Shaping a nanobody against a Flavobacterium protein

The target was an immunity protein 30 domain-containing protein from Flavobacterium, or possibly one domain of it. Its binding site was mostly helical, mixing aromatic and charged side chains.

Target sequence: MNIKKLFSFSKKAKIFNLFDKAIETKSSEILLKALHFVFKEQIDLDYVNYFMRLLPEAWHEEHEEIINLIWLHNLNDDVFSDVLYLIAVNPETYRKYDDENESTLRKCIHVLREINSEKSNLYIEKLKSLNNPNVYFALENYN

Starting nanobody: DVQLQASGGGSVQAGGSLRLSCVASQNINIFYVMGWYRQVPGSQRERVALIGKELADYAGSVEGRFTISRDNAKNSIYLQMNNLKPEDSAVYYCRAEGPRNYWGQGTQVTVSS

The two are predicted to dock like this:
């Protein structure tokens, strides 16, 4: 019996089925489709589990979009601090197609600052040592 | 939703000047970084200049010739382009970055020898 057919009637269930399928098949195209639906929805804590599972993965190129969703919906939770730092310091793995001149790095820093935890602030201090002007571009909005 | 309207492009001879403008439909104080990018057909879009609250950064190829500025009262950024060269010919796009990113439709700059 396919229980997932019984839950296809809600928009949220449809989105989560797409997330499940994208993760299972490592499909960037399915993930992009799911994220387009998410931008139209109210986002709750059930999405945090999916974002935590997706952010450390290298098979897709949607890291900035997920970070935008976290920021836009005030999901600025310290559970994200480790993976935001990972993305910020590994451009070849997570940000190699960032043609907007480090936009993803700036978004990581914005969310780390909004989290404003002891851990997230330590990560910000480590990022300042990278000698990358985009760190300072992001941080000047908080002084 | 925010719209960006870029203008001020045109044709000039090498050595000439142009001033591009980008006007936002809303208060630009919400954008942490704004900037100008350019694209030549068949090439990747490249950064020309960025401006934050006070800091500005330029591509090496335009430094000293181009100046980016920001006027929050007019919801606008500008790009003053002096001593233009044929290699500056491109479509110029403005971009605004906040929790969401916005692009203008572009304005053509053509520099003839």
């Amino acid at each position: 019996m396919n229980i997932k057919k019984l839950f296809s009637f809600s928009k949220k269930a449809k989105i989560f089925n797409l997330f499940d399928k994208a993760i299972e098949t490592k499909s960037s195209e399915i993930l992009l489709k799911a994220l387009h639906f998410v931008f139209k929805e109210q986002i709750d804590l059930d999405y945090v589990n999916y974002f935590m599972r997706l952010l450390p993965e290298a098979w897709h190129e949607e890291h900035e979009e997920i970070i935008n969703l976290i920021w836009l919906h005030n999901l600025n939770d310290d559970v994200f601090s480790d993976v935001l730092y990972l993305i910020a310091v590994n451009p070849e793995t997570y940000r190699k197609y960032d043609d907007e001149n480090e936009s993803t790095l700036r978004k990581c820093i914005h969310v780390l600052r909004e989290i404003n935890s002891e851990k997230s602030n330590l990560y910000i201090e480590k990022l300042k040592s990278l000698n990358n002007p985009n760190v300072y571009f992001a941080l000047e909005n908080y002084n | 939703d925010v719209q960006l309207q870029a203008s001020g492009g045109g044709s000039v001879q090498a050595g000439g000047s142009l001033r591009l403008s980008c006007v936002a439909s809303q208060n630009i104080n919400i954008f942490y970084v704004m900037g100008w990018y350019r694209q030549v057909p068949g090439s990747q879009r490249e950064r020309v200049a960025l401006i934050g609250k006070e800091l500005a950064d330029y591509a090496g190829s335009v430094e000293g010739r181009f100046t980016i500025s920001r006027d929050n009262a007019k919801n606008s950024i500008y790009l003053q382009m002096n001593n233009l060269k044929p290699e500056d010919s491109a479509v110029y796009y403005c971009r605004a970055e906040g929790p969401r990113n916005y692009w203008g439709q572009g304005t053509q700059v053509t520099v003839s020898s």

Residues are numbered sequentially along each chain. Initially, the binder's CDR2 loop lay against target Y136, F137 and E140, while CDR1 and CDR3 met the surface around target W71, R106 and K107. All structures and binding changes here were predicted by computation, not observed in experiments.

Trial 1 paired the binder replacements D57Y and P99N. D57 had touched target F137, and P99 target W71 and L72. The pair ranked far worse than the start. No reliable pose emerged, and the two effects could not be separated.

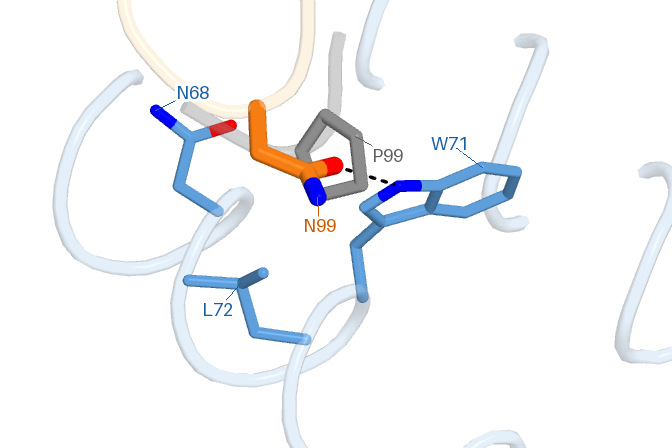
P99N near target N68, W71 and L72, with the old side chain gray, the new one orange and target residues blue. In every panel, a dashed line is a polar contact in that particular model; a bond that most other predictions lack is treated as absent in the text.

Trial 2 made D57Y alone, at the contact with target F137. Computed binding went down. The tyrosine kept F137 and added target P133, so the contacts did not explain the loss. The milder drop suggested that P99N had contributed in trial 1.

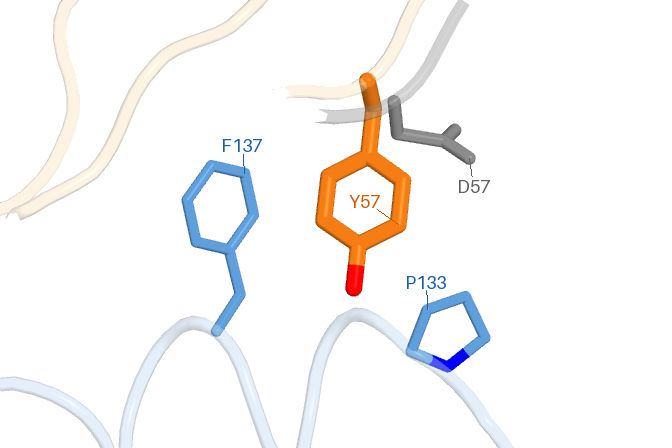
D57Y beside target P133 and F137.

Trial 3 combined K53V and P99I, where K53 had met target E140 and P99 target W71 and L72. The design ranked better, and both replacements were carried forward. V53 kept a backbone hydrogen bond to E140 and reached target Y142. I99 kept proline's partners and added a backbone hydrogen bond to target K107, while binder V33 and L50 settled against target F137. Broader nonpolar packing probably helped, though neither replacement was tested alone.

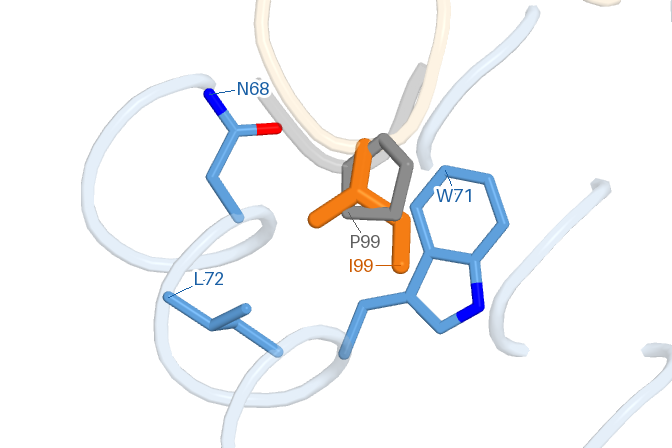
P99I with target N68, W71 and L72.

Trial 4 introduced L55D, at a leucine resting on target Y136, F137 and E140. It was predicted to be strongly deleterious. The binder could not be placed reliably, plausibly because a short, charged side chain covers aromatic rings poorly and would repel E140.

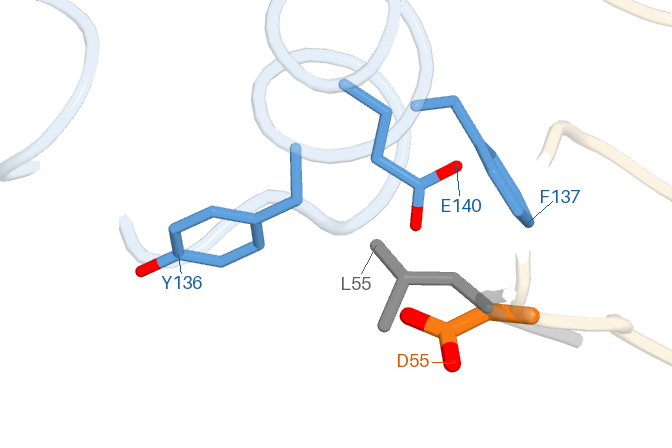
L55D beside target Y136, F137 and E140.

Trial 5 joined F31L to L55F. F31 had grazed target Y142, and L55 lay on the same aromatic patch as before. The pair ranked worse than the best design so far. L31 made no lasting contact and F55 kept leucine's partners, but binder D57 lost target P133 and binder G98 lost its hydrogen bond to target K107. Either replacement might have disturbed the fit.

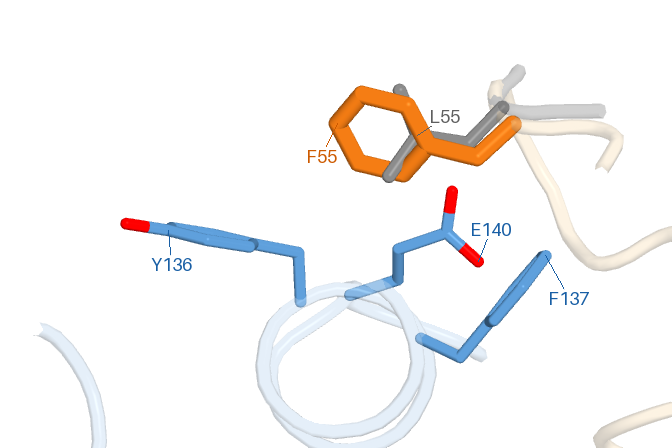
L55F with target Y136, F137 and E140.

Trial 6 made G52P and L55M. G52 had brushed target F137 and E140, both also partners of L55. Computed binding fell sharply, with no dependable pose. Proline restricts the backbone far more than glycine and may have distorted CDR2, but methionine's share was unknown.

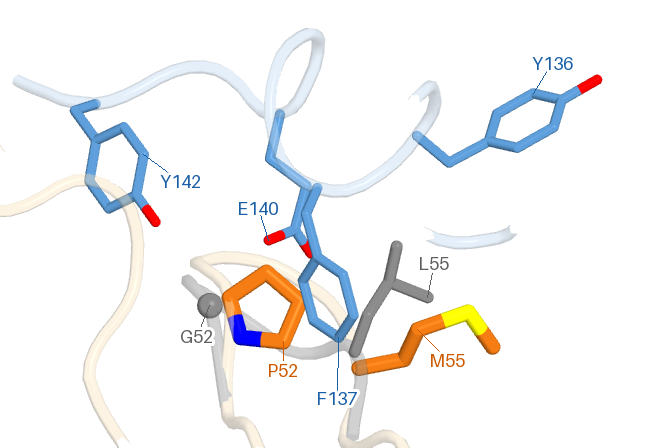
L55M and G52P laid onto the earlier design's pose, with target Y136, F137, E140 and Y142.

Trial 7 introduced R100F at a CDR3 arginine with no stable target contact. It was expected to enhance affinity and was kept. The ring lay against target F39, N68 and L72, and binder I99 also reached N68. An unengaged charge had apparently given way to useful packing on a largely nonpolar patch.

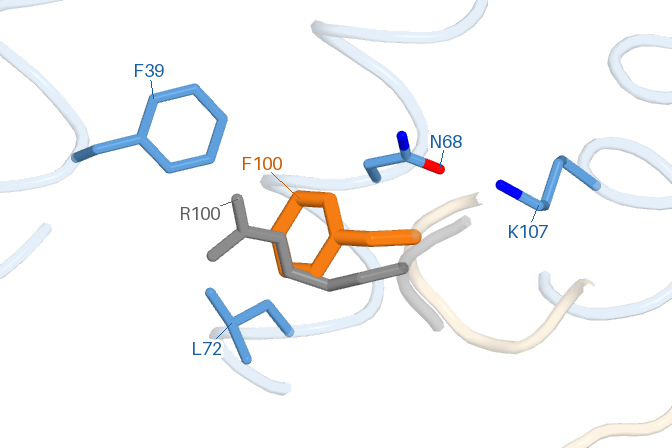
R100F among target F39, N68, L72 and K107.

Trial 8 made E54R, where the glutamate's backbone had hydrogen-bonded to target E140. The design ranked far worse. The pose shifted, R54 held no steady contact, and binder V53 lost target Y142. A positive charge near E140 might look attractive, but the original bond came from the backbone and probably depended on the loop's placement.

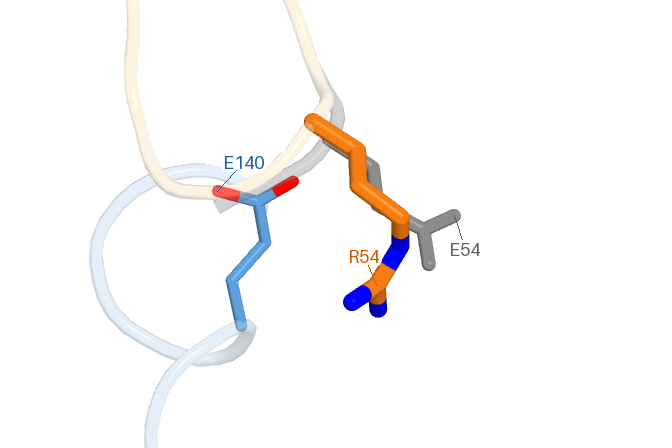
E54R near target E140.

Trial 9 combined V33Q and V53Y. V33 had touched target F137, and V53 target E140 and Y142. The pair was expected to reduce affinity greatly, and no trustworthy pose was found. A polar amide against F137 or crowding by the tyrosine could have been responsible.

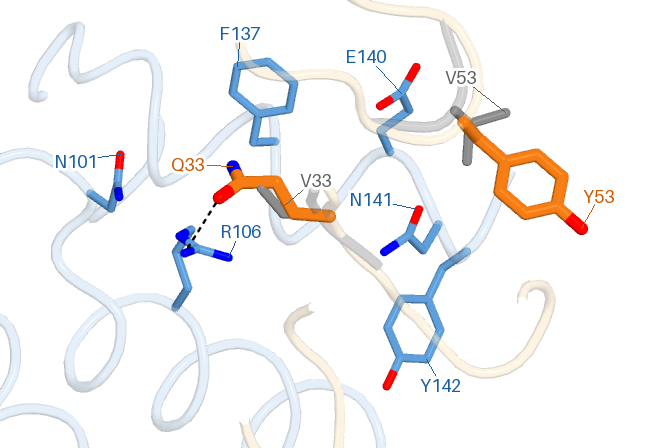
V53Y and V33Q with target N101, R106, F137, E140, N141 and Y142.

Trial 10 made Y32V in CDR1, where tyrosine had contacted target W71, H110 and Y142. The replacement was predicted to be neutral and was not kept. Valine only skimmed target W71, F137, A138 and N141, and binder F100 lost target L72. The tyrosine ring therefore seemed dispensable despite its contacts.

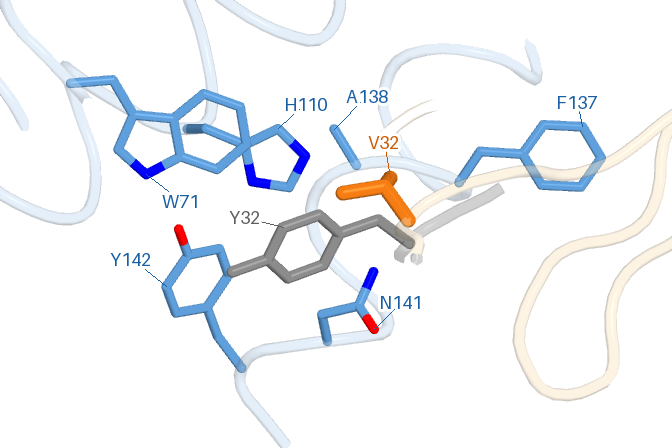
Y32V amid target W71, H110, F137, A138, N141 and Y142.

Trial 11 introduced N101V at a binder asparagine hydrogen-bonded to target E64 and K107. Computed binding went down steeply. Valine made only glancing contact with E64. Its side chain cannot form hydrogen bonds, which likely left both charged residues without a partner.

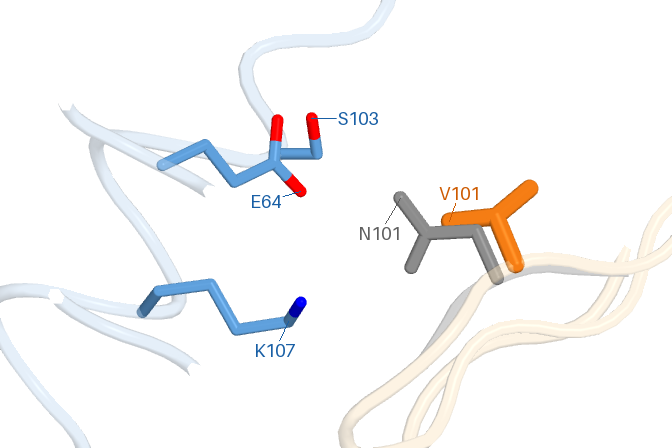
N101V with target E64, S103 and K107.

Trial 12 made L50I, at a leucine lying against target F137. It ranked worse. Isoleucine still met F137, but binder V53 lost target Y142. Branching closer to the backbone may have nudged CDR2 out of position.

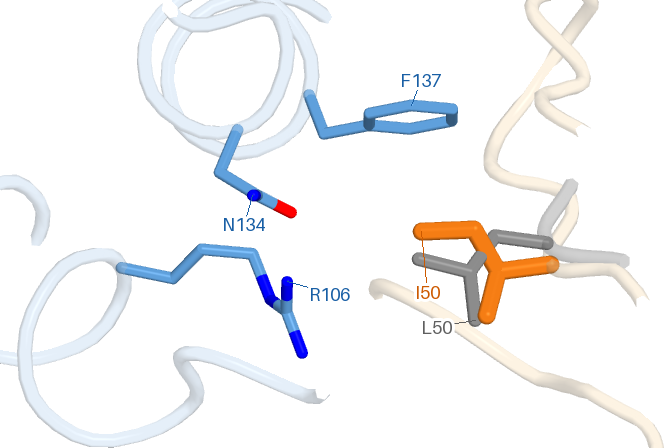
L50I near target R106, N134 and F137.

Trial 13 introduced I51Y, where isoleucine had scarcely reached target F137. It was predicted to be highly deleterious, and the model gave no reliable pose. I51 may have supported the nanobody's own structure, in a space too small for tyrosine.

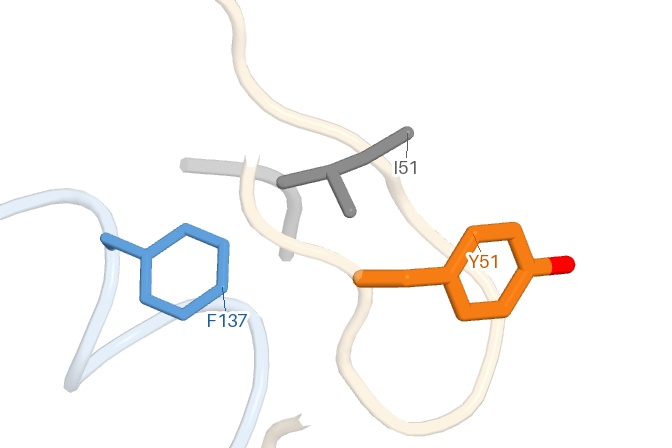
I51Y beside target F137.

Trial 14 made L50H, again at the leucine contacting target F137. Computed binding went down. Histidine touched target N101 instead, and binder V53 again lost target Y142. Together with L50I, this suggested that both leucine's shape and its nonpolar character mattered.

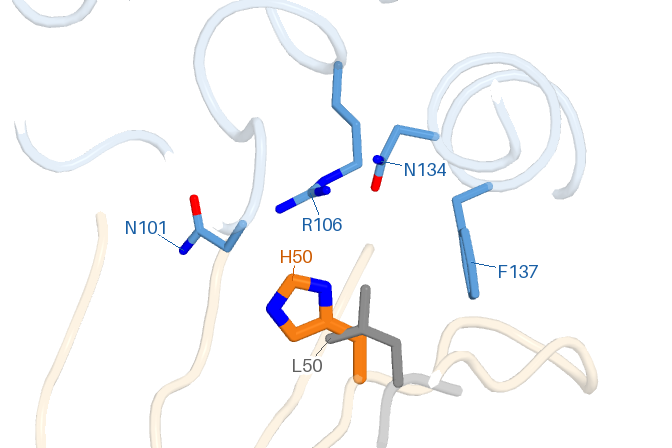
L50H with target N101, R106, N134 and F137.

Trial 15 introduced Y32L, at the tyrosine touching target W71, H110 and Y142. It was predicted to be beneficial and gave the new best design so far. Leucine kept W71 and H110 and reached target R106, although binder F100 lost target L72. It probably fitted this space better than the bulky tyrosine while reaching farther than valine.

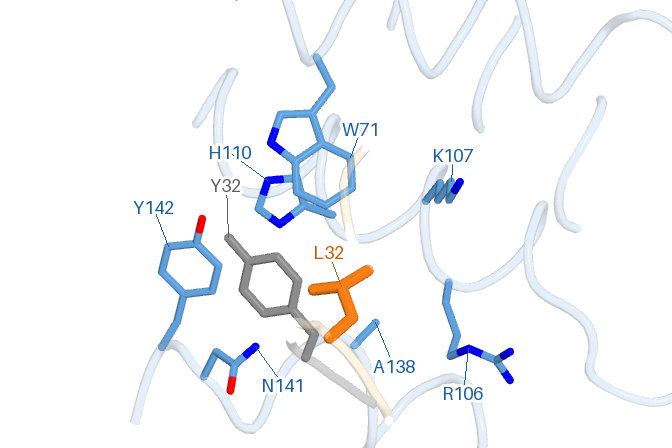
Y32L among target W71, R106, K107, H110, A138, N141 and Y142.

Trial 16 made I30S, at a CDR1 position without lasting target contact. The design ranked about the same, and I30 stayed. Serine was equally unengaged, which likely explained the indifference.

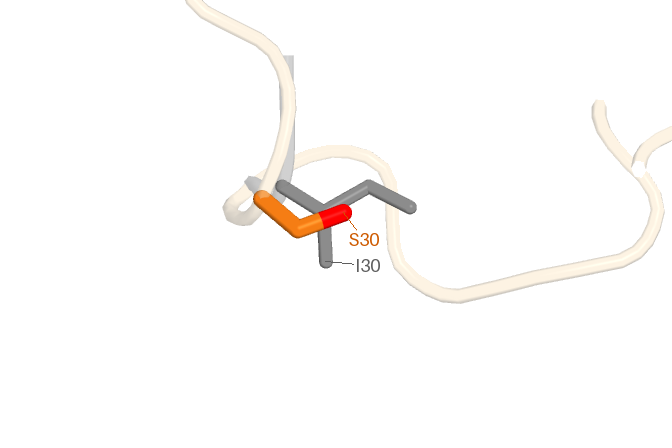
I30S, with no target residue close enough to be drawn.

Trial 17 introduced A56I, where alanine had lightly touched target F137. Computed binding was essentially unchanged, and A56 remained. Isoleucine also just grazed F137, so its extra bulk apparently found nothing to fill.

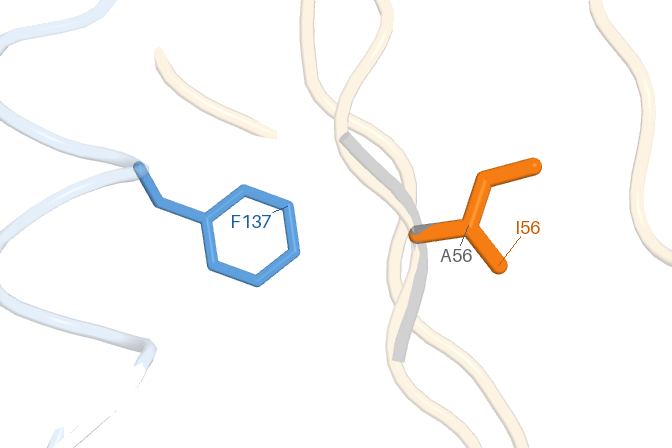
A56I near target F137.

Trial 18 combined L55I and A56I. L55 had rested on target Y136, F137 and E140, with A56 at the edge of F137. The pair was predicted to be neutral and was not adopted. Both positions kept their contacts, suggesting that isoleucine could stand in for L55, at least alongside I56.

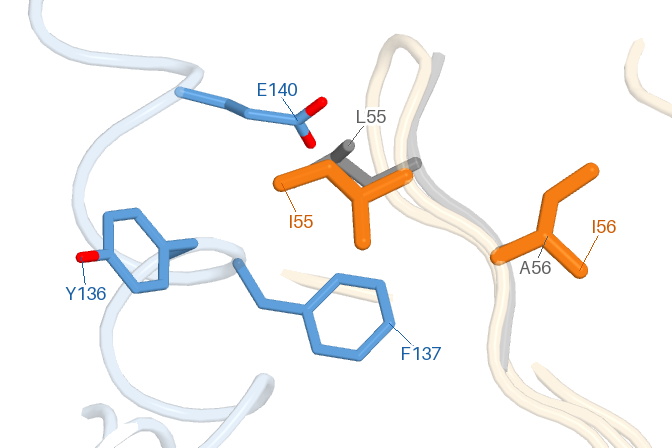
L55I and A56I with target Y136, F137 and E140.

The overall best design came from trial 15. It carried Y32L, K53V, P99I and R100F, ranked far better than the start, and had a confidently predicted interface.

Final sequence: DVQLQASGGGSVQAGGSLRLSCVASQNINIFLVMGWYRQVPGSQRERVALIGVELADYAGSVEGRFTISRDNAKNSIYLQMNNLKPEDSAVYYCRAEGIFNYWGQGTQVTVSS

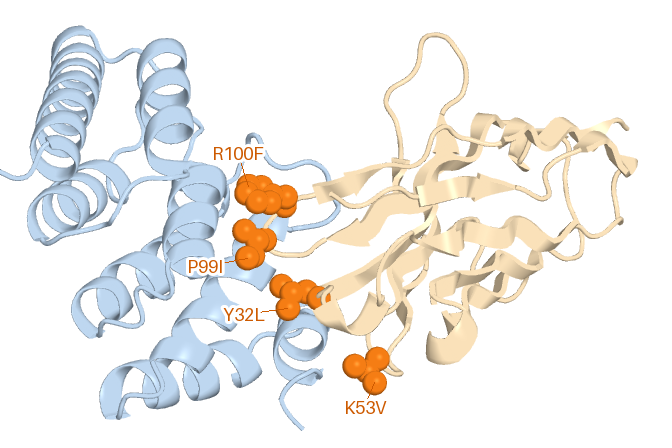
The whole final complex, with the target pale blue, the binder pale orange and side chains that differ from the start as orange spheres.

The predictions favored well-fitted nonpolar side chains on two target patches. Around target W71, binder L32 and I99 supplied aliphatic packing, with aromatic F100 reaching target F39. Around target F137, they favored binder V33, leucine at 50, and leucine or perhaps isoleucine at 55, with V53 nearby. Polar links completed the modelled interface: the binder backbone at 53 to 55 bonded to target E140, binder E97 formed a salt bridge with target R106, and binder N101 bonded to target E64 and K107.

In the binder, the predictions disfavored aspartate at 55, arginine at 54, tyrosine at 51 or 57, isoleucine or histidine at 50, and a nonpolar valine at 101. The replacements tried at the peripheral positions 30 and 56 offered no predicted gain.